The starting design was a nanobody (VHH) modelled against a putative low-complexity protein from Oscillatoriales.

Target sequence: MNPTLSLTPRELLARYQAGERNFAGIRFIEPNNDPEALCGADLSGIILRGAYLPGVKLREANLTGAKMMGVYMPDADLTLADLRKAELIGATLKRACLECADLSCTLLEGVNLIGANLDGTEISNSPLAYSVLCQTNFSKMWPSPPYFYTDIYCAGSLLWETTMPDGTFIAGAEYDLRY

Starting nanobody: QVQLQESGGGLVQPGGSLRLSCAASGFTSKRNFFYWVRQAPEKGLEWVSTIITNSGKTYYKDSVKGRFTVSRDNAKNTLYLQMNSLKPEDAAQYYCAKANRPVDIGNDGNLLFDYRGQGTQVTVSS

Predicted structure:
């Protein structure tokens, strides 16, 4: 039996500030008395591989270089978070708010972004191959027209009700086969 | 409280230089989108430049590229706009500005900021 590490957001922050980095597989204790304790926190390089964090509040957090492969974060609030160079391969970010977050140079292959909010998000140098991109609008990412055009690389990804960076709406389910 | 205070304006001859400062306080995040905008008499507000504080990435209106440089000093929470090779068309009241939702700025010319200072005047003699 693999134990599940359960803690509060405040405990995570205190242990991180004491030098701990490995929080793989954790989940937060319910009920959570301080769900916003991690907002604005410096969590650079934190290891959250496979963590179970539905609805986690990480607004404005520093997650640069975070190791988050396979993290389960549906409905997460990552507004204005700094995720540069984070590893998010296989992460679940369904309905997450990534508004104005920095995902530059992020490993994003195989992510689930169904219904995520990417308005104002920076995503340069972050391929999205083999991802689930349904009900996601990529046309309002930062920088937006008329100043700059941002494209995405999404080979092998599932597209359904997806708005592409150029504003093209893909209404029916299809896989992006552009290799 | 969020506060922005501009300084460093003045009178300069064409081809001259000025450095504007913006003291920025009351922000809790290191990831902020700050804007320099300007307004000439009887004209609308015009975007000049943007700096994103966590990454240091900068963006410029085409007409000022190569002449203006936006930067910041993290230790002082101060933003700068270095303006070189000034032209008469650069004369304006200059503001540093911020919005609660950066996504709302620049979308089809929307320049409705939640915060800006009183501005600083740049005058270029002819």

Residues are numbered sequentially along each chain, without an antibody scheme. All structures, and every verdict on whether a swap strengthened, weakened or maintained binding, were computed rather than measured.

The nanobody sat on target loops offering an acidic patch and an aromatic one. At the first, binder R31 (CDR1) formed salt bridges with target D102 and E122, binder K57 (CDR2) with target E122, and binder R101 (CDR3) with target E99. At the second, binder F33, Y35, T50, I52 and Y59 surrounded target W142, while framework W47 lay against target Y147. Each step changed the parent, meaning the best design so far, and was compared with it.

## Step 1: S29K+R31N

With S29K+R31N in CDR1, predicted binding was weaker. Binder S29 had only grazed target E60, but R31 had paired with the acidic patch and hydrogen-bonded to the backbone of target C100. Short, neutral asparagine probably could not replace it, although the variant could not be placed reliably and neither swap was isolated.

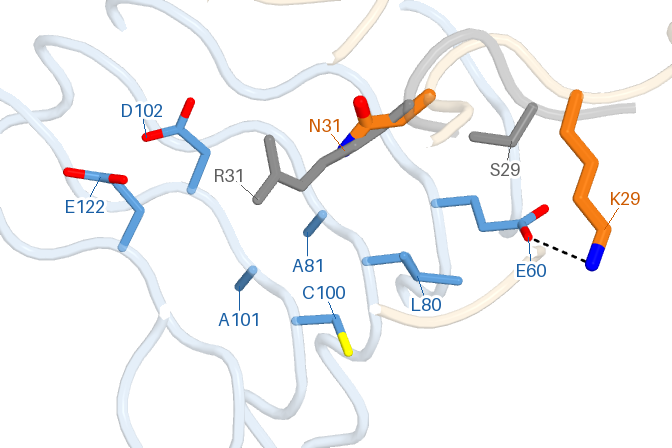
S29K+R31N, with old side chains in gray, new ones in orange, and target residues including E60, C100, D102 and E122 in blue. These views use one predicted model apiece and draw its polar contacts as dashes; the text counts only contacts that most of the models share.

## Step 2: K30R

The CDR1 swap K30R was predicted to stabilize the complex and was carried forward. Lysine had made no consistent contact, whereas arginine rested against target N62 and formed a salt bridge with target D82, despite the positive target R84 nearby. Its longer reach and broad guanidinium group may explain the difference. Binder N54 also gained a hydrogen bond to target D102, and binder I105 met target F148.

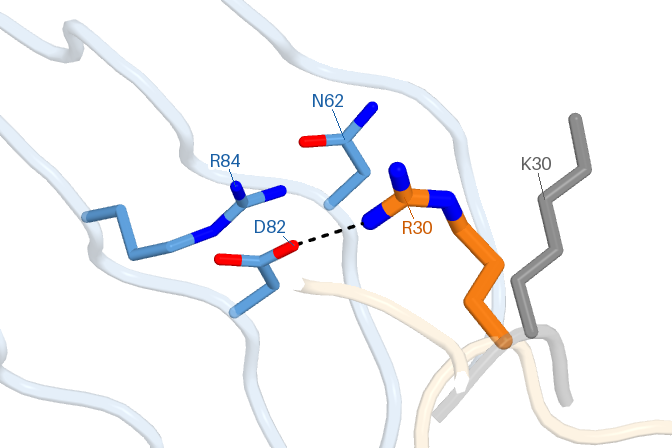
K30R beside target N62, D82 and R84.

## Step 3: R31Y

R31Y made predicted binding far weaker. Besides forming its salt bridges, this CDR1 arginine had lain along target L80, A101 and D102. No dependable arrangement emerged for the variant, but a rigid, uncharged ring seems a poor match for a site lined with carboxylates.

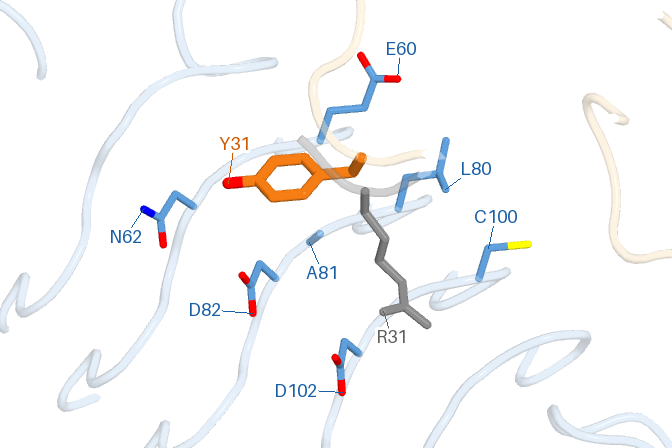
R31Y near target L80, D82, C100 and D102.

## Step 4: I105W

I105W in CDR3 was predicted to be harmless but no real gain, so the parent stayed. Isoleucine had touched target F148, and tryptophan lay against target W142 and Y147 instead. The larger side chain apparently traded one hydrophobic contact for others of similar worth.

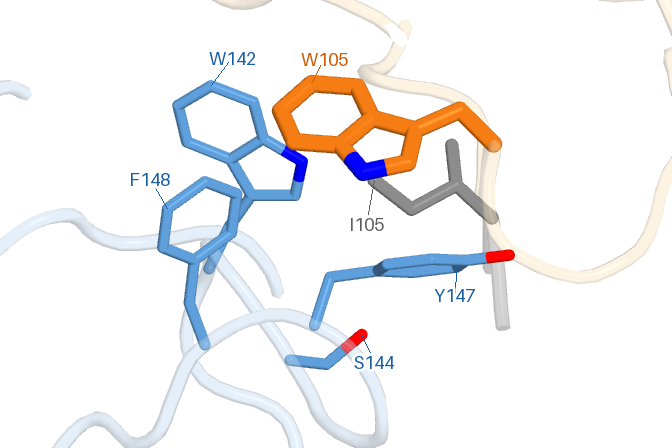
I105W with target W142, Y147 and F148.

## Step 5: S55K

The swap S55K was predicted to destabilize the complex severely. The small CDR2 serine had sat against target R84. Lysine would bring bulk and a like charge to that spot, a plausible cause, though its position could not be modelled with confidence.

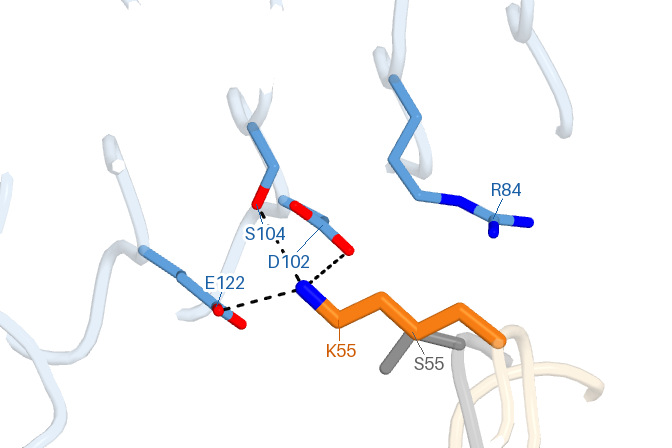
S55K near target R84, D102, S104 and E122.

## Step 6: F33Y

Predicted binding weakened with F33Y in CDR1. Either ring contacted target W142, but binder R31 lost its salt bridges to target D102 and E122. New contacts appeared, including a salt bridge from binder K57 to target D102 and hydrogen bonds from the CDR3 backbone. The added hydroxyl may have shifted the interface at a cost these could not repay.

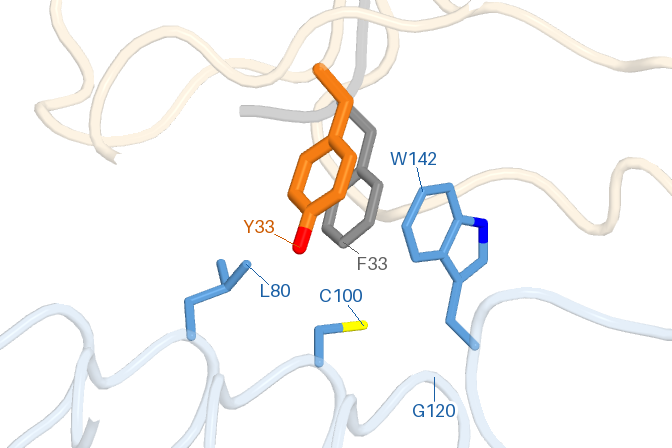
F33Y among target L80, C100, G120 and W142.

## Step 7: R30Q+K57L

Together, R30Q+K57L were predicted to be very harmful. Binder R30 had paired with target D82, while binder K57 had paired with target E122 and hydrogen-bonded to target S104. The variant had no trustworthy placement. Removing positive charge opposite the acidic patch probably mattered, but each swap's share is unknown.

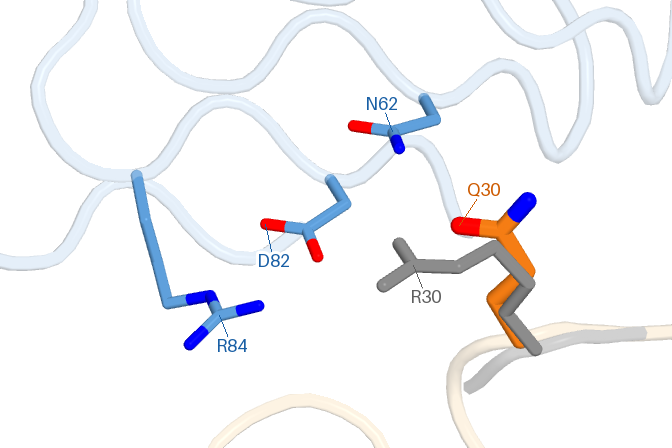
R30Q with target N62, D82 and R84.

## Step 8: S29Y+F33L

S29Y+F33L in CDR1 gave much weaker predicted binding. Binder S29 had been at the fringe near target E60, and binder F33 against target W142. The new contacts could not be established. Leucine may have lacked the flat surface that suits a tryptophan, or tyrosine may have crowded the edge.

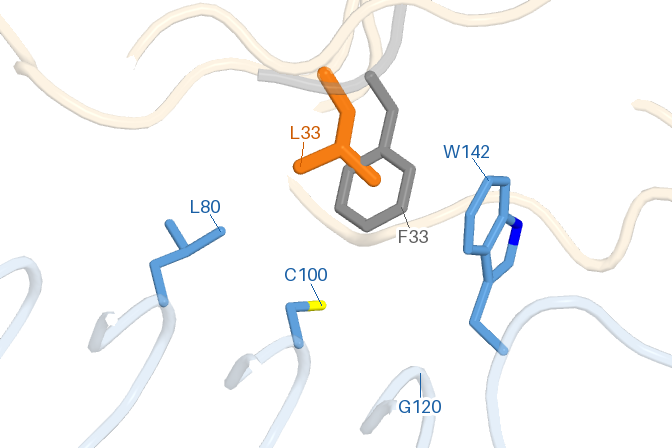
F33L near target L80, C100, G120 and W142.

## Step 9: I52D

I52D was predicted to destabilize the complex. This CDR2 isoleucine had formed part of the hydrophobic wall around target W142. The variant's position was uncertain, but aspartate would remove nonpolar surface and put a negative charge near an already acidic region.

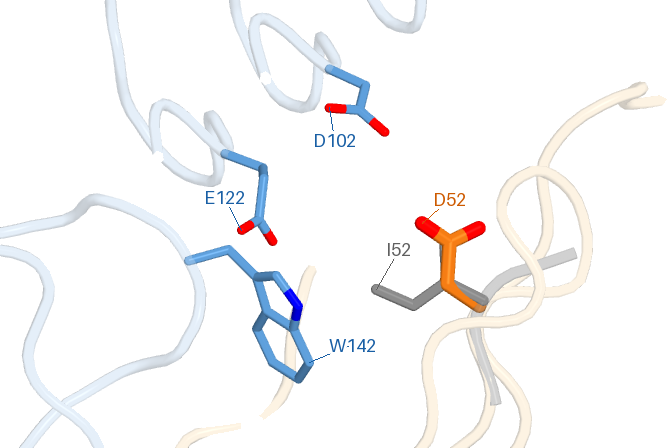
I52D beside target D102, E122 and W142.

## Step 10: N54K+K57H

Predicted binding was far weaker after N54K+K57H in CDR2. Binder N54 had hydrogen-bonded to target D82 and D102, and through its backbone to target R84. No reliable complex was obtained. Lysine may have been too long for that network despite its complementary charge, and a mostly neutral histidine may have failed to replace binder K57 opposite target E122.

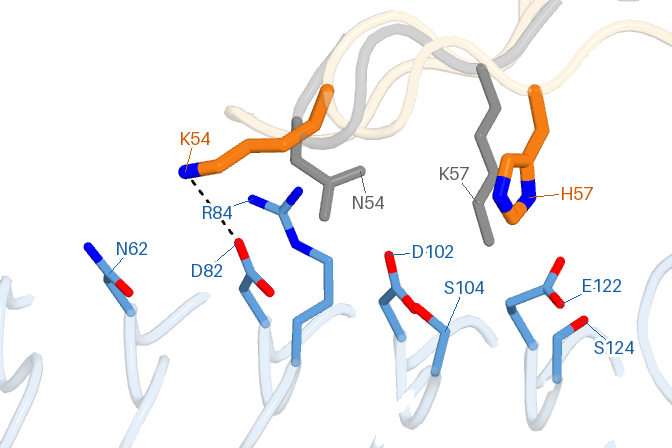
N54K+K57H with target D82, R84, D102, S104 and E122.

## Step 11: R31F

R31F was predicted to be strongly harmful. Phenylalanine offers neither the charge that had engaged target D102 and E122 nor a side-chain donor for the backbone of target C100. Its contacts remained unresolved, but the agreement with R31Y suggested that aromatic bulk could not substitute for arginine's polar interactions.

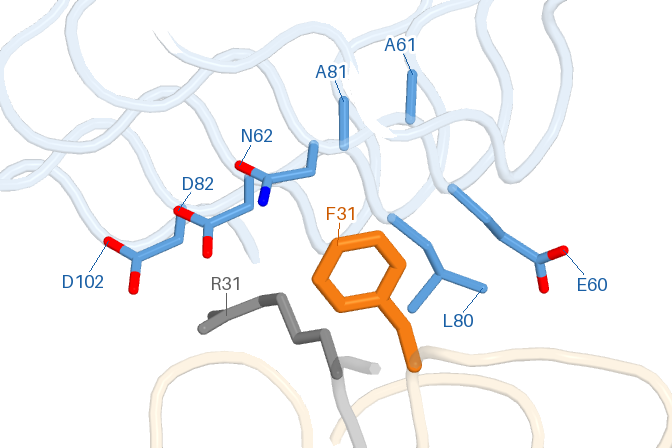
R31F near target N62, L80, D82 and D102.

## Step 12: I52D+N107P

The pair I52D+N107P weakened predicted binding. Binder I52 had leaned on target W142, while N107 in CDR3 had no regular partner. The variant could not be positioned with confidence. Since I52D alone had fared similarly, it could account for the result, and proline offered no evident rescue.

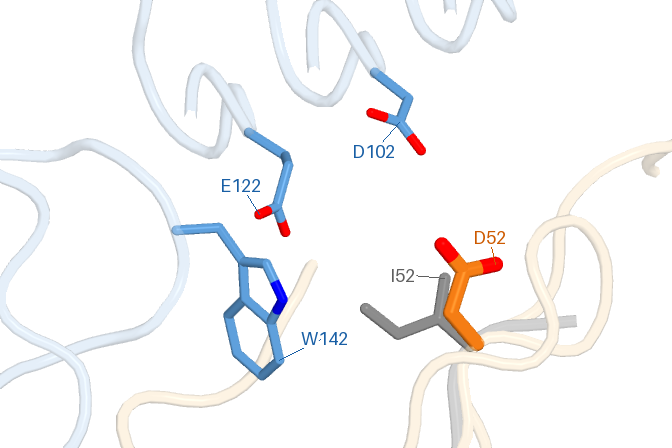
I52D and target D102, E122 and W142.

## Step 13: I52V

With I52V, predicted binding was stronger, and this design became the parent. Valine kept the contact with target W142 and, unlike aspartate, kept the position nonpolar. Being one carbon smaller than isoleucine, it may have fitted more easily. The contacts did not explain the gain, since the only other change was that binder P102 left target G120.

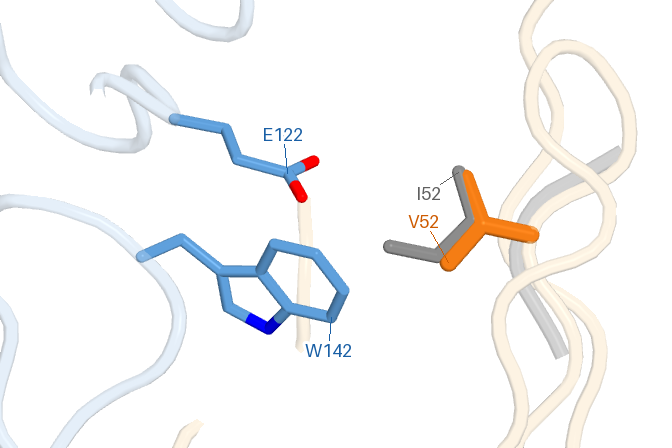
I52V next to target E122 and W142.

## Step 14: T50N+Y59L

T50N+Y59L in CDR2 left predicted binding about the same and was not kept. Binder residue 50 only brushed target W142 in either form. Leucine at 59 covered target W142, P143 and F148 as tyrosine had, and binder K57 gained contact with that tryptophan. Hydrophobic surface may therefore matter more than aromaticity at 59.

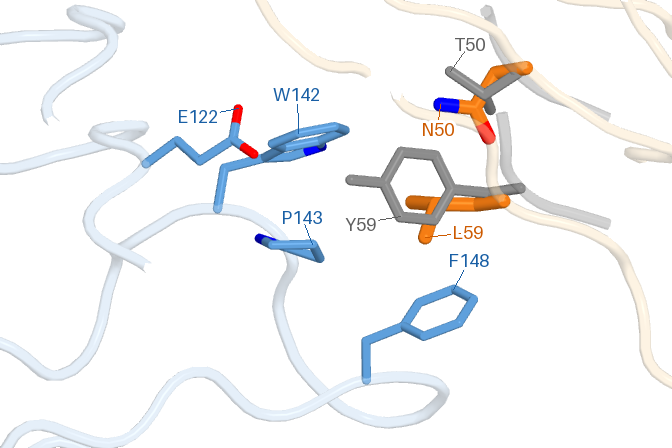
T50N+Y59L with target W142, P143 and F148.

## Step 15: S29G+N107D

S29G+N107D was predicted to be helpful, and both swaps entered the parent. Glycine, like serine, made only glancing contact with target E60, but aspartate now rested against target P146, where asparagine had had no lasting contact. Binder Y59 gained a hydrogen bond to target W142, while binder R101 and I105 lost contact with target C100 and Y147, respectively. The loops may have settled differently, and neither swap can be credited alone.

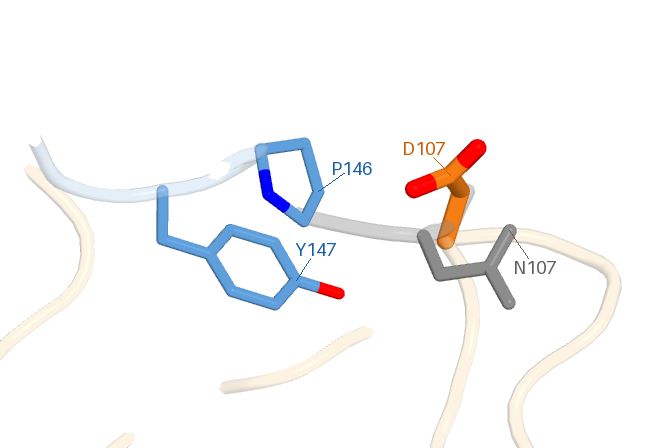
N107D beside target P146 and Y147.

## Step 16: R30S

R30S weakened predicted binding, and the parent was retained. Serine only skimmed target E60, N62 and D82, without arginine's salt bridge. Binder K57 also lost its hydrogen bonds to target S104 and S124, although binder T28 gained one to target E60. Taken with K30R, this suggested that position 30 benefited from both charge and reach.

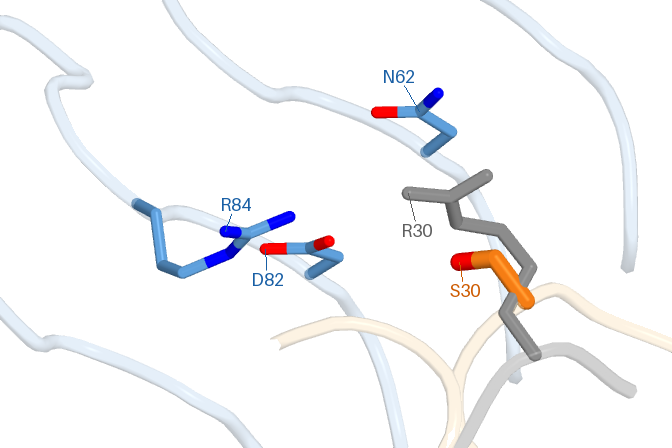
R30S near target N62, D82 and R84.

## The resulting design and its lessons

The best design came from step 15 and carried S29G+K30R+I52V+N107D. Its predicted binding was far stronger than that of the start, with moderate confidence in the modelled interface.

Final nanobody: QVQLQESGGGLVQPGGSLRLSCAASGFTGRRNFFYWVRQAPEKGLEWVSTIVTNSGKTYYKDSVKGRFTVSRDNAKNTLYLQMNSLKPEDAAQYYCAKANRPVDIGDDGNLLFDYRGQGTQVTVSS

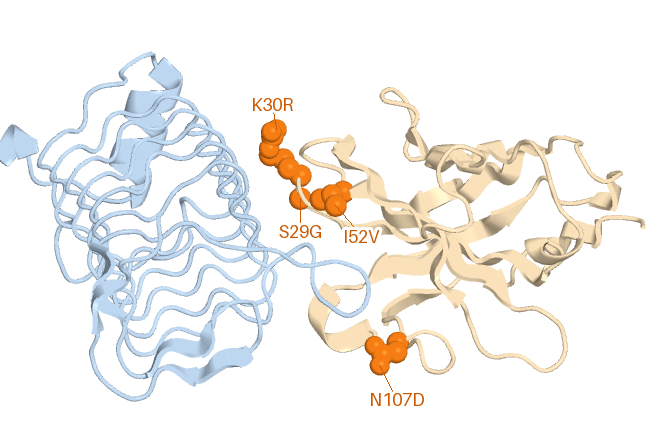
The final complex, with the target in pale blue, the binder in pale orange, and side chains that differ from the start as orange spheres.

Against the acidic patch, the predictions favor long, positive binder side chains: R30 for target D82, R31 for target D102 and E122, and K57 for target E122. The evidence is clearest for R30 and R31, since K57 changed only alongside other swaps. A compact hydrogen bonder, binder N54, completes this network. Binder R101 pairs with target E99 but was never varied.

Around target W142, they favor closely fitted hydrophobic groups on the binder: phenylalanine at 33, valine at 52, and tyrosine or perhaps leucine at 59. Binder W47, D107 and D108 extend the interface over target P146, Y147 and F148, and binder position 105 tolerates a larger side chain.

They argue against an aromatic ring at binder position 31, a short side chain at 30, an added hydroxyl at 33 and an acid at 52. Positive charge is favored only where it fits against an acidic partner, and is best avoided at binder position 55, beside target R84.